What a nanobody needs to hold a lipocalin-like protein

The residue to notice on this target is a glutamate. It sits in a strand with an isoleucine two positions along, and the site's other strands add more greasy side chains, so a binder here must answer a negative charge and cover oily surface at once. The target is a lipocalin-like protein from Flavobacterium, and the binder is a nanobody.

Target sequence: MKKTILVITATTALFFASCADKTNKTEGEATSVESTQAEPEKAAEPEEATIVGTWKLSDIDLGMEAPKGKEQALEDMKKKMIAETVYTFNADGTMTFKNPMVPETPATYTQEDSKIIITDNKTKKAETISVEELTAEKLVLSSEQGGRKAVMTFSK

Starting nanobody: QVQLVESGGGLVQAGGSLRLSCTASGYISGIFIAAWYRQAPGKERELVAAILFDGKIIYADSVKGRFTISRDNTKNTVSLQMDSLKPEDTAVYYCNAIGAPDGQILPRSFWGQGTQVTVSS

Predicted complex (target, then binder):
């Protein structure tokens, strides 16, 4: 099986609607059937899941345990990251990213199986990042170094 | 490549003070968390203190009131002032940073090699 990110699903034209809950954050292609028919058309060829697009952070796990009683401070930091982190992947292999600590930064990327390889345009250094999940509405990226794993969850 | 270099460890009598320092070599523009951990012989590594990117600070209960973490942006350093030291503070102390070096899209964790702190009774 190719790793394809395939999705099997379907997509676009859209649909629809109602259901934000259809955007459950799991993979998904198959889930489409559950909900909706009552509604709106489509047709349509379902949209293939692709990394291309603008992704806003919806959750982050930095792999750090807060001491008892300080969980709110870690949560407040996560809220600021969620509010201000945006990554954009373009179809031509370019991308940009920003977060509260880093201004919008241009780079290039390629995909290989369940990984993306991102190269800084200025330094030419490449980094490999794992794609844990990719659907039409959800992207989960992870990286591990030194015994700590960061996981970032994005939505469109 | 980013590396963290710790200094300031050593031997001190109970009740004394030490100041640990951690300096990043290389370019890090997106530090989300800087932290100190420690590991005593036969024990798991534990968080001692962390400073988050928004300036909030977290301390383990066992060091609260005695240790102070701080960051000096002009020298790219994170420090741990350790006062009123006790024999149970004896451990290897590790600097940790989570951040995104220039051109990185995901935060990475960086660790120093550790510096020994020994508190004699």
């Amino acid at each position: 099986m190719k790793k394809t990110i395939l999705v099997i699903t379907a997509t676009t034209a859209l649909f629809f609607a109602s259901c934000a809950d259809k955007t459950n954050k799991t993979e998904g292609e198959a889930t489409s059937v559950e909900s909706t028919q009552a509604e709106p058309e489509k047709a349509a060829e379902p949209e293939e899941a692709t990394i291309v697009g603008t992704w806003k952070l919806s959750d982050i796990d930095l792999g750090m345990e807060a001491p008892k009683g300080k969980e709110q401070a870690l949560e407040d930091m996560k809220k600021k990251m969620i509010a201000e982190t945006v990554y954009t992947f373009n179809a031509d292999g370019t991308m940009t990213f920003k977060n509260p600590m880093v201004p919008e930064t241009p780079a290039t990327y390629t995909q290989e199986d369940s990984k993306i390889i991102i190269t800084d345009n200025k330094t030419k250094k490449a980094e490999t990042i794992s794609v844990e999940e990719l659907t039409a509405e959800k992207l989960v990226l992870s990286s591990e170094q030194g015994g700590r794993k960061a996981v970032m969850t994005f939505s469109k | 490549q980013v590396q963290l270099v710790e200094s300031g460890g050593g031997l001190v009598q109970a009740g004394g003070s030490l100041r640990l320092s951690c300096t990043a070599s290389g370019y890090i523009s997106g530090i989300f968390i800087a932290a100190w951990y420690r590991q005593a012989p036969g024990k798991e590594r534990e968080l001692v203190a962390a400073i988050l990117f928004d300036g909030k600070i977290i301390y383990a209960d066992s060091v609260k009131g005695r240790f102070t973490i701080s960051r000096d942006n002009t020298k790219n350093t994170v420090s741990l002032q350790m006062d009123s030291l006790k024999p149970e503070d004896t451990a290897v102390y590790y600097c940790n940073a989570i951040g995104a070096p220039d051109g990185q899209i995901l935060p990475r964790s960086f660790w120093g090699q550790g510096t020994q702190v020994t508190v004699s009774s």

Numbering runs sequentially along each chain, not by an antibody scheme. The glutamate is Glu127. In the starting design, Arg108 and Gln104 of the third CDR loop (CDR3) reach it, while their neighbours Ile105 and Leu106 cover greasy strand residues. CDR1 and CDR2 lie over a target helix and the loop around the target's Met101. Every structure and every outcome below is computed, by comparing a prediction model's interface scores, not measured; whether any design really binds is unknown.

The first variant carries p.Phe32Met + p.Asp54Glu + p.Ile105Phe. In CDR1, Phe32 lies against the target's Met81, Asn99 and Met101; in CDR2, Asp54 has no steady partner; in CDR3, Ile105 touches Tyr87, Phe97, Ile118 and Ile129, and its backbone hydrogen-bonds to Tyr87. Predicted binding is essentially unchanged, so the starting design remains the best design so far. The model does not place the new side chains reliably, so the contacts cannot explain the tie.

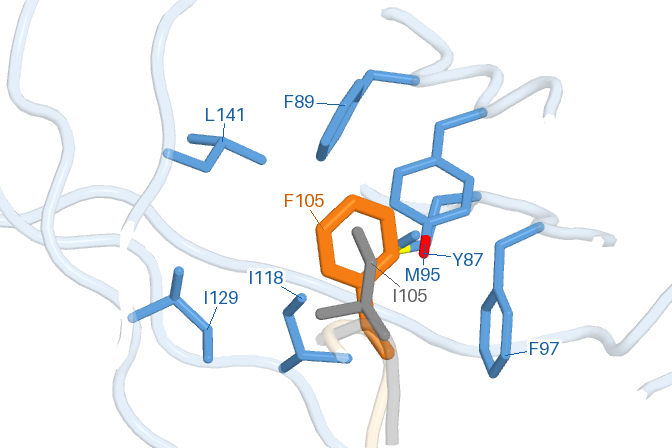
Close-up of p.Ile105Phe, with the old side chain gray, the new one orange and target residues including Tyr87, Phe97, Ile118 and Ile129 blue. Each close-up shows one of several predicted models, with close polar atoms joined by dashes; the discussion ignores those that don't recur across predictions.

Next comes p.Gly30Glu + p.Leu52Arg + p.Ile98Leu. Gly30 in CDR1 only grazes the target's Met101 and Val102, Leu52 in CDR2 rests on Ala73, and Ile98 in CDR3 rests on Leu62. This variant is less likely to bind, by the model, and is set aside. Its new contacts are not resolved, but two charged side chains now replace uncharged ones near greasy residues, which may be costly.

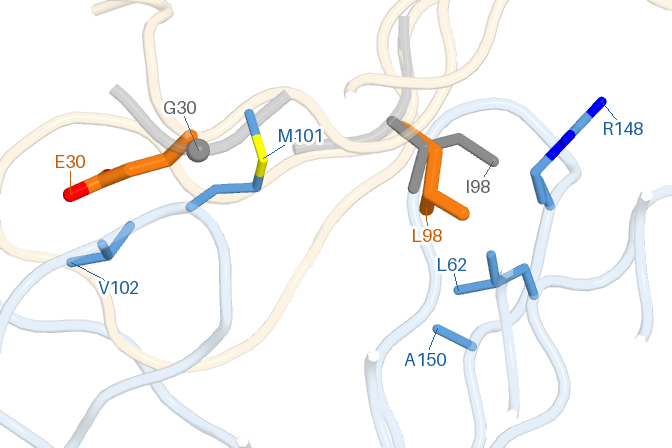
Close-up of p.Ile98Leu and p.Gly30Glu, with the variant laid onto the earlier design's pose, near the target's Leu62, Met101 and Val102.

Another variant combines p.Gly30Asp + p.Leu106Ile + p.Pro107Thr. Gly30 is the same lightly placed CDR1 residue. Leu106 fills a greasy patch of Ile129, Leu141 and Met152, edged by Ser142 and Ser143, and Pro107 lies on Leu62 and Met152. It is expected to be a weaker binder, and the starting design stands. No dependable contacts are predicted for the new residues, so the loss cannot be pinned on any one of them.

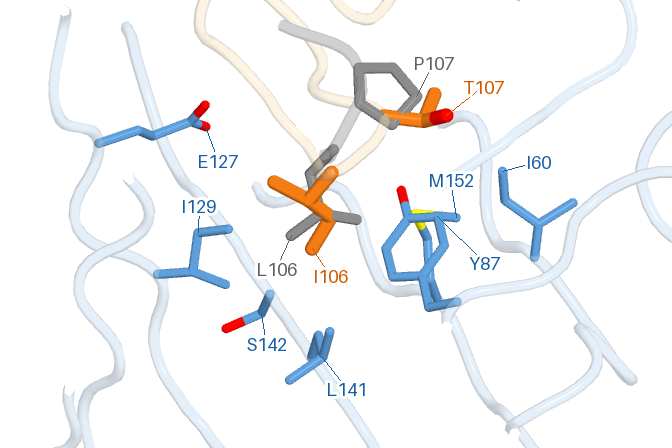
Close-up of p.Leu106Ile and p.Pro107Thr, with the target's Ile129, Leu141 and Met152 among the residues drawn.

The next variant returns to three positions already tried: p.Phe32Ile + p.Asp54Asn + p.Ile105Ala. The old contacts are those given for the first variant. Predicted binding is greatly improved, and this becomes the best design so far. Ile32 now touches Leu62, Met77 and Met101, and Asn54 gains Met77. Ala105 keeps Tyr87 and Phe97 but gives up Ile118 and Ile129, while its backbone hydrogen-bonds to both Tyr87 and Glu127. Elsewhere, the backbones of Leu106 and Pro107 gain hydrogen bonds to Glu127 and Ser143. Perhaps the smaller Ala105 lets the loop settle closer, but the three substitutions came together and cannot be ranked.

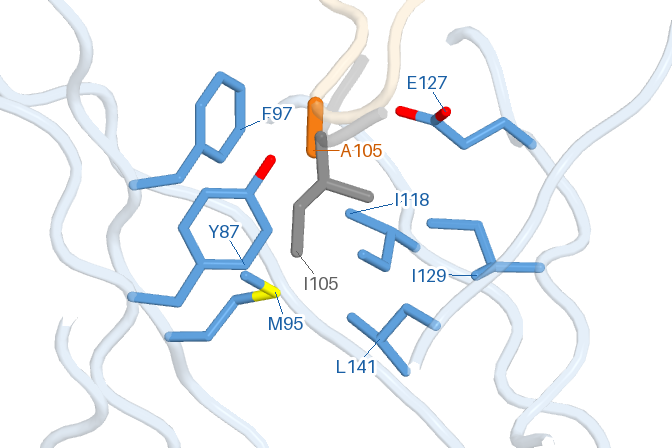
Close-up of p.Ile105Ala, with the target's Tyr87, Phe97, Ile118, Glu127 and Ile129 among the residues drawn.

On that design, p.Ser29Ile + p.Ala105Gly + p.Pro107Tyr is tried. Ser29 in CDR1 just brushes the target's Met101 and Val102, Ala105 has the contacts just described, and Pro107 touches Leu62. By the model, this variant is much less likely to bind, and it is dropped. Its new side chains have no trustworthy placement. Glycine does remove the last side-chain atoms at 105, and tyrosine is far bulkier than proline, so size may matter at either position.

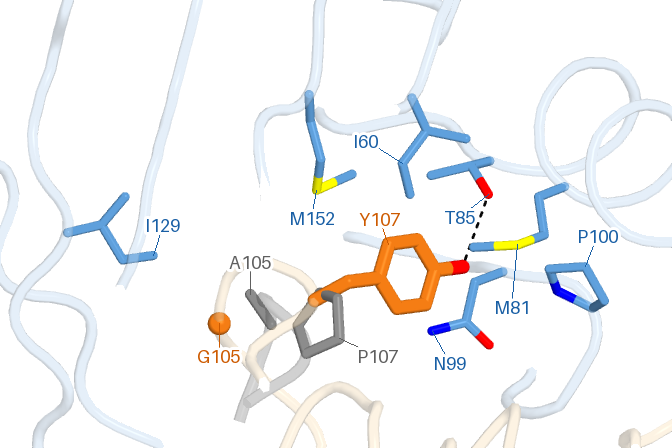
Close-up of p.Pro107Tyr and p.Ala105Gly, with the target's Met81, Asn99, Pro100, Ile129 and Met152 among the residues drawn.

A single substitution follows, p.Arg108Lys, in CDR3. Arg108 forms a salt bridge with Glu127, hydrogen-bonds to the backbone of Thr128 and lies on Gln145. The variant is expected to be a stronger binder and is carried forward as the best design so far. Lys108 keeps the salt bridge and Gln145 but loses the bond to Thr128. Keeping the positive charge fits the acid opposite; why lysine should beat arginine, the contacts do not show.

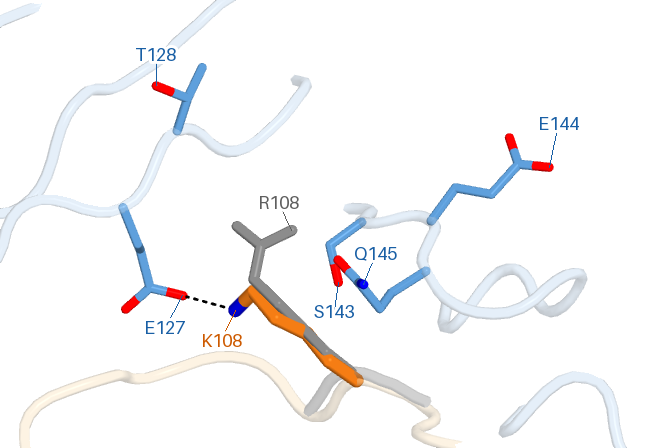
Close-up of p.Arg108Lys, with the target's Glu127, Thr128 and Gln145 among the residues drawn.

Now p.Ser29Met + p.Leu106Lys + p.Pro107Met. Ser29 and Pro107 are as before, and Leu106 still fills its greasy patch, now touching Tyr87 as well. Predicted binding is much reduced, and the variant is not kept. The new side chains cannot be placed with confidence. A likely contributor is Lys106, which brings a charge to a mostly greasy patch, though its two companions may share the blame.

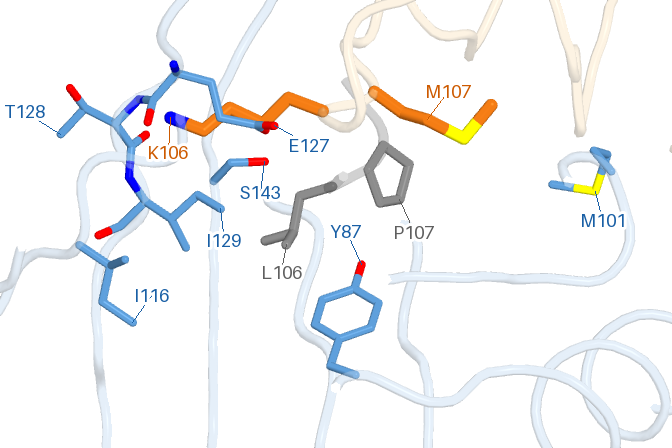
Close-up of p.Leu106Lys and p.Pro107Met, with the variant laid onto the earlier design's pose, near the target's Tyr87, Glu127, Ile129 and Ser143.

The following variant is p.Ser29Ala + p.Leu106Met + p.Lys108Pro. Ser29 grazes the target's loop, Leu106 fills the greasy patch, and Lys108 holds Glu127. The model rates this one less likely to bind, so the best design so far does not change. Met106 covers nearly the same patch, trading Tyr87 for Ala150, and Ala29 still brushes the target's Met101. Pro108 rests on Gln145 but has no charge to offer Glu127, and that lost salt bridge is the plainest candidate for the drop.

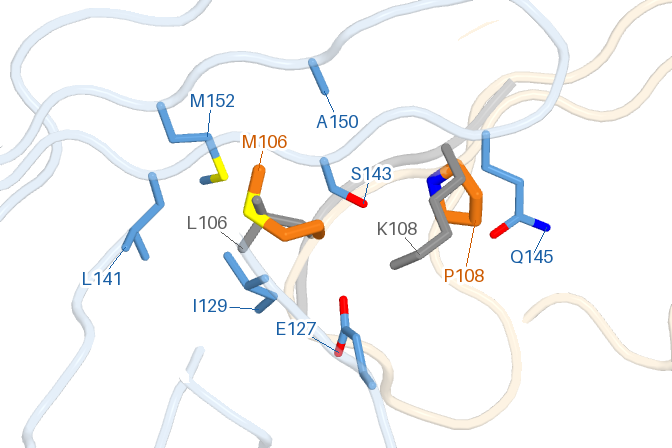
Close-up of p.Leu106Met and p.Lys108Pro, with the target's Glu127, Leu141, Gln145 and Met152 among the residues drawn.

Then p.Lys56Gly + p.Ala100Tyr + p.Leu106Met. Lys56 in CDR2 lies on Ala73, Ala100 in CDR3 has no steady partner, and Leu106 is as before. Predicted binding is improved, and this variant becomes the best design so far. Tyr100 now covers the target's Met81, Asn99 and Met101; Gly56 touches nothing steadily; Met106 keeps the greasy patch except Tyr87. Pro107 also gains Ala150, and Ser109 a hydrogen bond to Arg148. The new aromatic contact probably helps, but the substitutions are not separated.

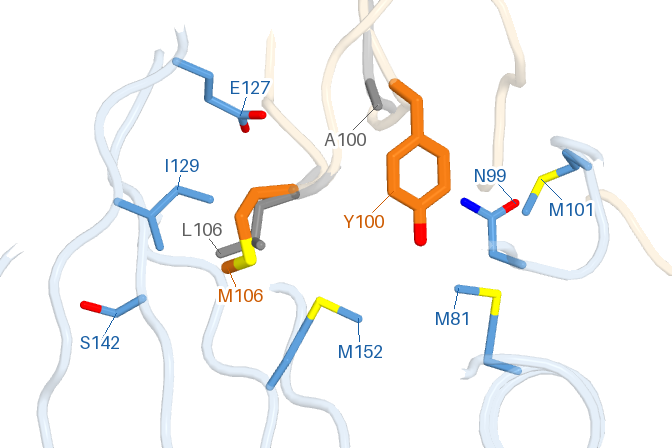
Close-up of p.Leu106Met and p.Ala100Tyr, with the target's Met81, Asn99, Met101, Ile129 and Met152 among the residues drawn.

The next set is p.Asn54Phe + p.Pro101Leu + p.Ser109Asp. Asn54 lies on Met77, the binder's Pro101 has no steady contact, and Ser109 hydrogen-bonds to Arg148. The result is a variant expected to bind more weakly, and it goes no further. Asp109 does form a salt bridge with Arg148, and Leu101 still touches nothing steadily. Phe54 moves onto Lys80 and the target's Pro100, while neighbouring Phe53 loses Met77, Lys80 and Met81. The bulky new ring may be crowding the old one.

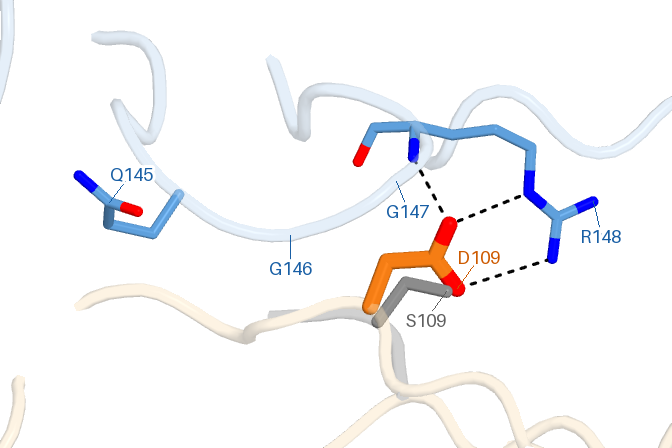
Close-up of p.Ser109Asp, with the target's Gln145, Gly146, Gly147 and Arg148 drawn.

Here the variant is p.Phe53Trp + p.Tyr59Asn + p.Asn96Thr. Phe53 spans Met77, Lys80, Met81 and the target's Pro100 and Met101; the backbone of Tyr59 hydrogen-bonds to Lys70; Asn96 in CDR3 hydrogen-bonds to Arg148. By the model it is less likely to bind, and the earlier design is retained. Yet all three new residues keep the listed contacts of the old ones. The losses lie elsewhere: Tyr37 no longer bonds to Arg148, and Phe110 leaves Gln145. Why is not clear from the contacts.

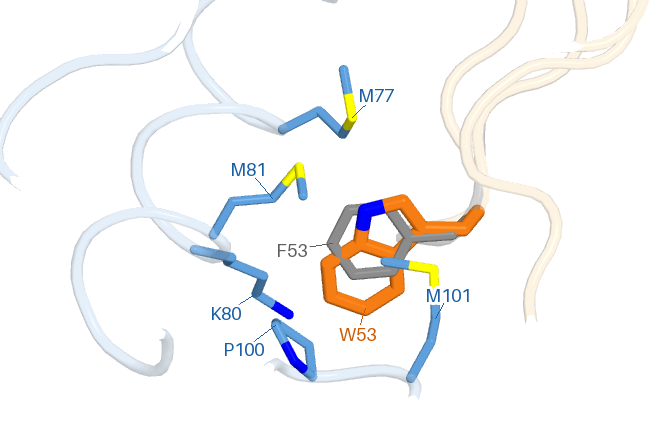
Close-up of p.Phe53Trp, with the target's Met77, Lys80, Met81, Pro100 and Met101 drawn.

Next is p.Asn54Val + p.Asn96Glu + p.Met106Lys. Asn54 touches Met77, Asn96 bonds to Arg148, and Met106 fills the greasy patch while its backbone bonds to Glu127. Predicted binding falls sharply, and the variant is rejected. The nanobody takes a different pose: Val54 touches Met77 and the target's Met101, Glu96 pairs with Lys70, and Lys106 ends up by Glu65. A charged lysine is probably a poor filler for a greasy patch, though the other changes could contribute.

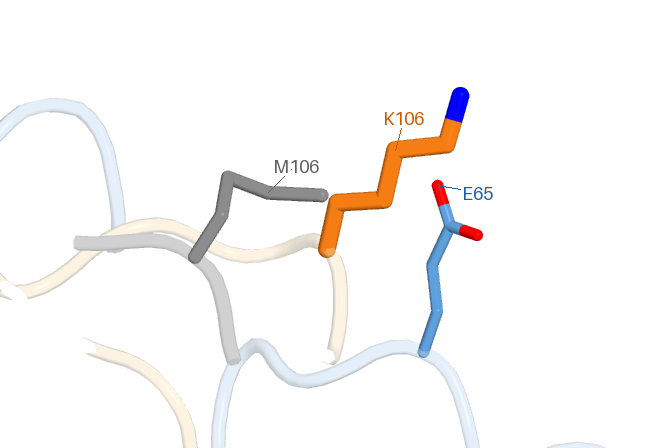
Close-up of p.Met106Lys, with the old binder laid onto the new pose and the target's Glu65 drawn.

A lone substitution, p.Ala105Met, revisits the CDR3 residue that touches Tyr87 and Phe97. Predicted binding is about the same, so Ala105 stays. Met105 keeps both backbone hydrogen bonds and adds Met95, Ile118 and Ile129. The greasy surroundings seem to accept a longer nonpolar side chain, but the added contact brings no predicted gain.

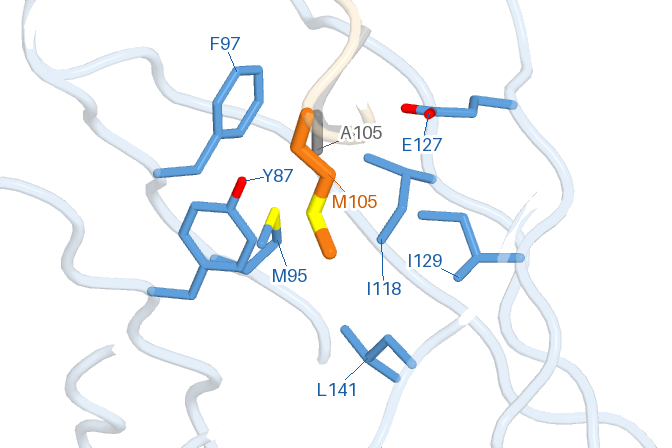
Close-up of p.Ala105Met, with the target's Tyr87, Met95, Phe97, Ile118 and Ile129 among the residues drawn.

Also alone is p.Asp102Gly, in CDR3, where Asp102 does no more than graze Thr123. The model sees no real difference, and the best design so far keeps Asp102. Gly102 grazes Thr123 just as lightly, so this side chain probably contributes little.

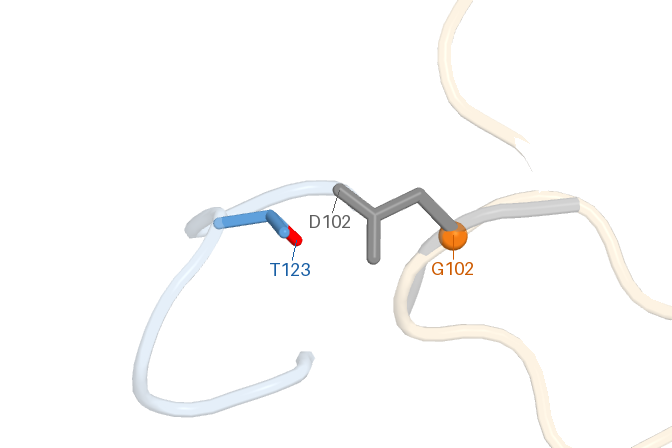
Close-up of p.Asp102Gly, with the target's Thr123 drawn.

The next variant joins p.Ile32Phe + p.Ala50Pro + p.Asp102Arg. Ile32 touches Leu62, Met77 and the target's Met101, Ala50 in CDR2 skims Met64, and Asp102 is at the edge by Thr123. It is expected to be a weaker binder and is not adopted. Phe32 adds Met81, Pro50 reaches Pro67, and Arg102 lies on Thr123, but the pose shifts: Leu47 loses Met64, Phe53 loses Met81 and Asn54 loses Met77. The larger Phe32 may push the loops aside, though the cause is not isolated.

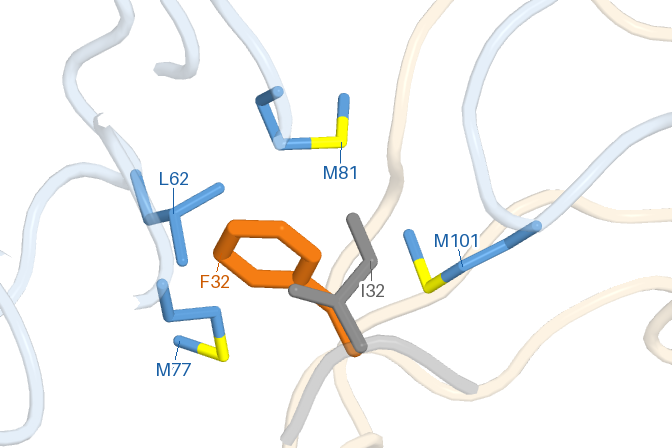
Close-up of p.Ile32Phe, with the target's Leu62, Met77, Met81 and Met101 drawn.

Then p.Ile33Pro + p.Tyr100Asp + p.Phe110Leu. Ile33 in CDR1 lies on Leu62, Met64 and Met77; the binder's Tyr100 covers Met81, Asn99 and Met101; Phe110 rests on Gln145. This variant is far less likely to bind, by the model, and is discarded. Pro33 and Leu110 touch nothing steadily, Asp100 bonds to Asn99 and reaches Val102, and the shifted pose costs Ile32 all its contacts. Trading a broad aromatic for a small charged side chain beside two methionines is a plausible part of the loss.

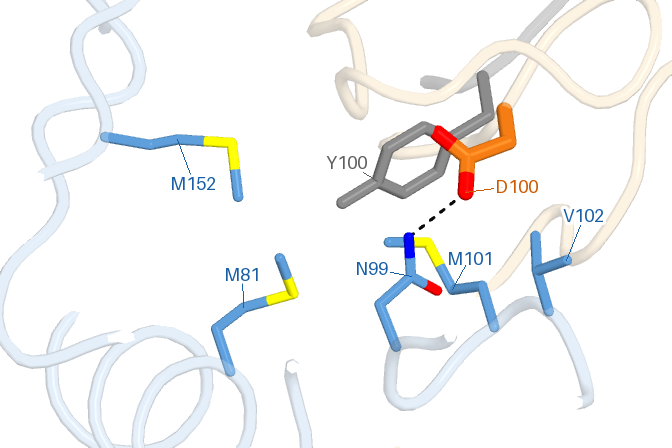
Close-up of p.Tyr100Asp, with the target's Met81, Asn99, Met101 and Val102 among the residues drawn.

Another single substitution is p.Gln104Glu, in CDR3, where Gln104 lies against Glu127. Predicted binding is about unchanged, and Gln104 is kept. Glu104 forms a salt bridge with Lys125 but sits close to the like-charged Glu127, and Pro107 loses Ala150. Attraction and repulsion may roughly cancel.

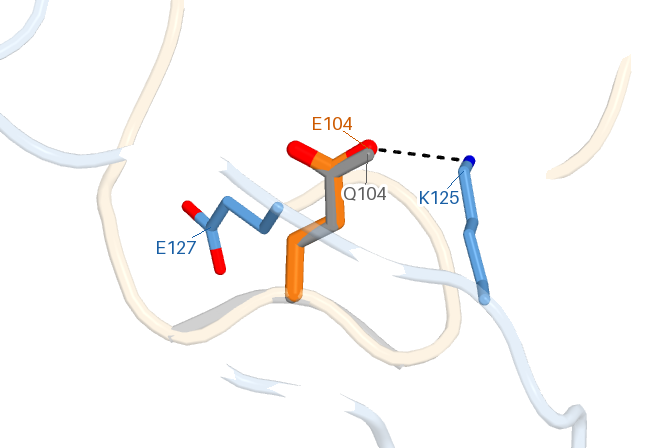
Close-up of p.Gln104Glu, with the target's Lys125 and Glu127 drawn.

With no more variants to compare, the best design overall is the one that gained p.Lys56Gly + p.Ala100Tyr + p.Leu106Met, on top of p.Phe32Ile, p.Asp54Asn, p.Ile105Ala and p.Arg108Lys. It is predicted to bind far better than the starting design.

Final nanobody: QVQLVESGGGLVQAGGSLRLSCTASGYISGIIIAAWYRQAPGKERELVAAILFNGGIIYADSVKGRFTISRDNTKNTVSLQMDSLKPEDTAVYYCNAIGYPDGQAMPKSFWGQGTQVTVSS

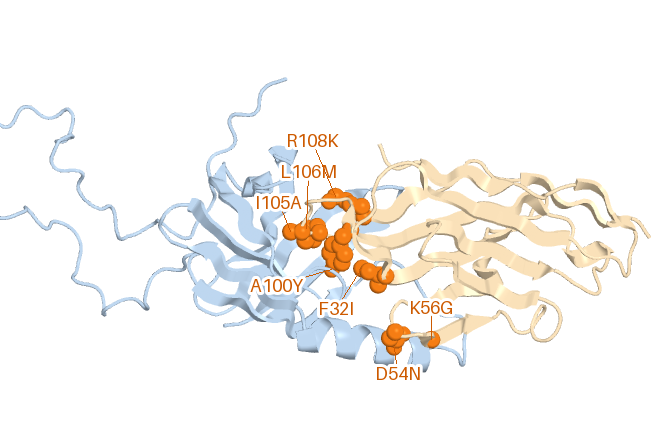
The whole final complex, with the target pale blue, the binder pale orange and the side chains that differ from the start shown as orange spheres.

What does this target want from a binder? The predictions favor a CDR3 that does most of the work. At 108 they favor a positive charge facing Glu127, with lysine ahead of arginine when tested alone; proline there came with a weaker variant. At 106 they favor a flexible greasy side chain, leucine or methionine; lysine appeared in two much weaker variants, so a charge there is best avoided. At 105, alanine and methionine are about equal, while glycine appeared only in a much weaker combination. Pro107 is best left alone, since every replacement came with a loss, though never by itself. At 100, an aromatic tyrosine over the target's Met81 and Met101 looks useful and aspartate looks risky, both judged from combinations. Asn96 and Ser109 supply polar contacts to Arg148.

In the other loops, the predictions favor isoleucine at 32 and 33, phenylalanine at 53 and asparagine at 54, covering Leu62, Met77 and their neighbours. Bulkier residues at 32, 53 and 54 came with weaker variants, again in company. Positions 102 and 104 are more forgiving: glycine at 102 and glutamate at 104 each changed little alone. The broad lesson is to match the charge at Glu127, keep greasy side chains on greasy surface, and remember that more contacts do not always mean stronger predicted binding.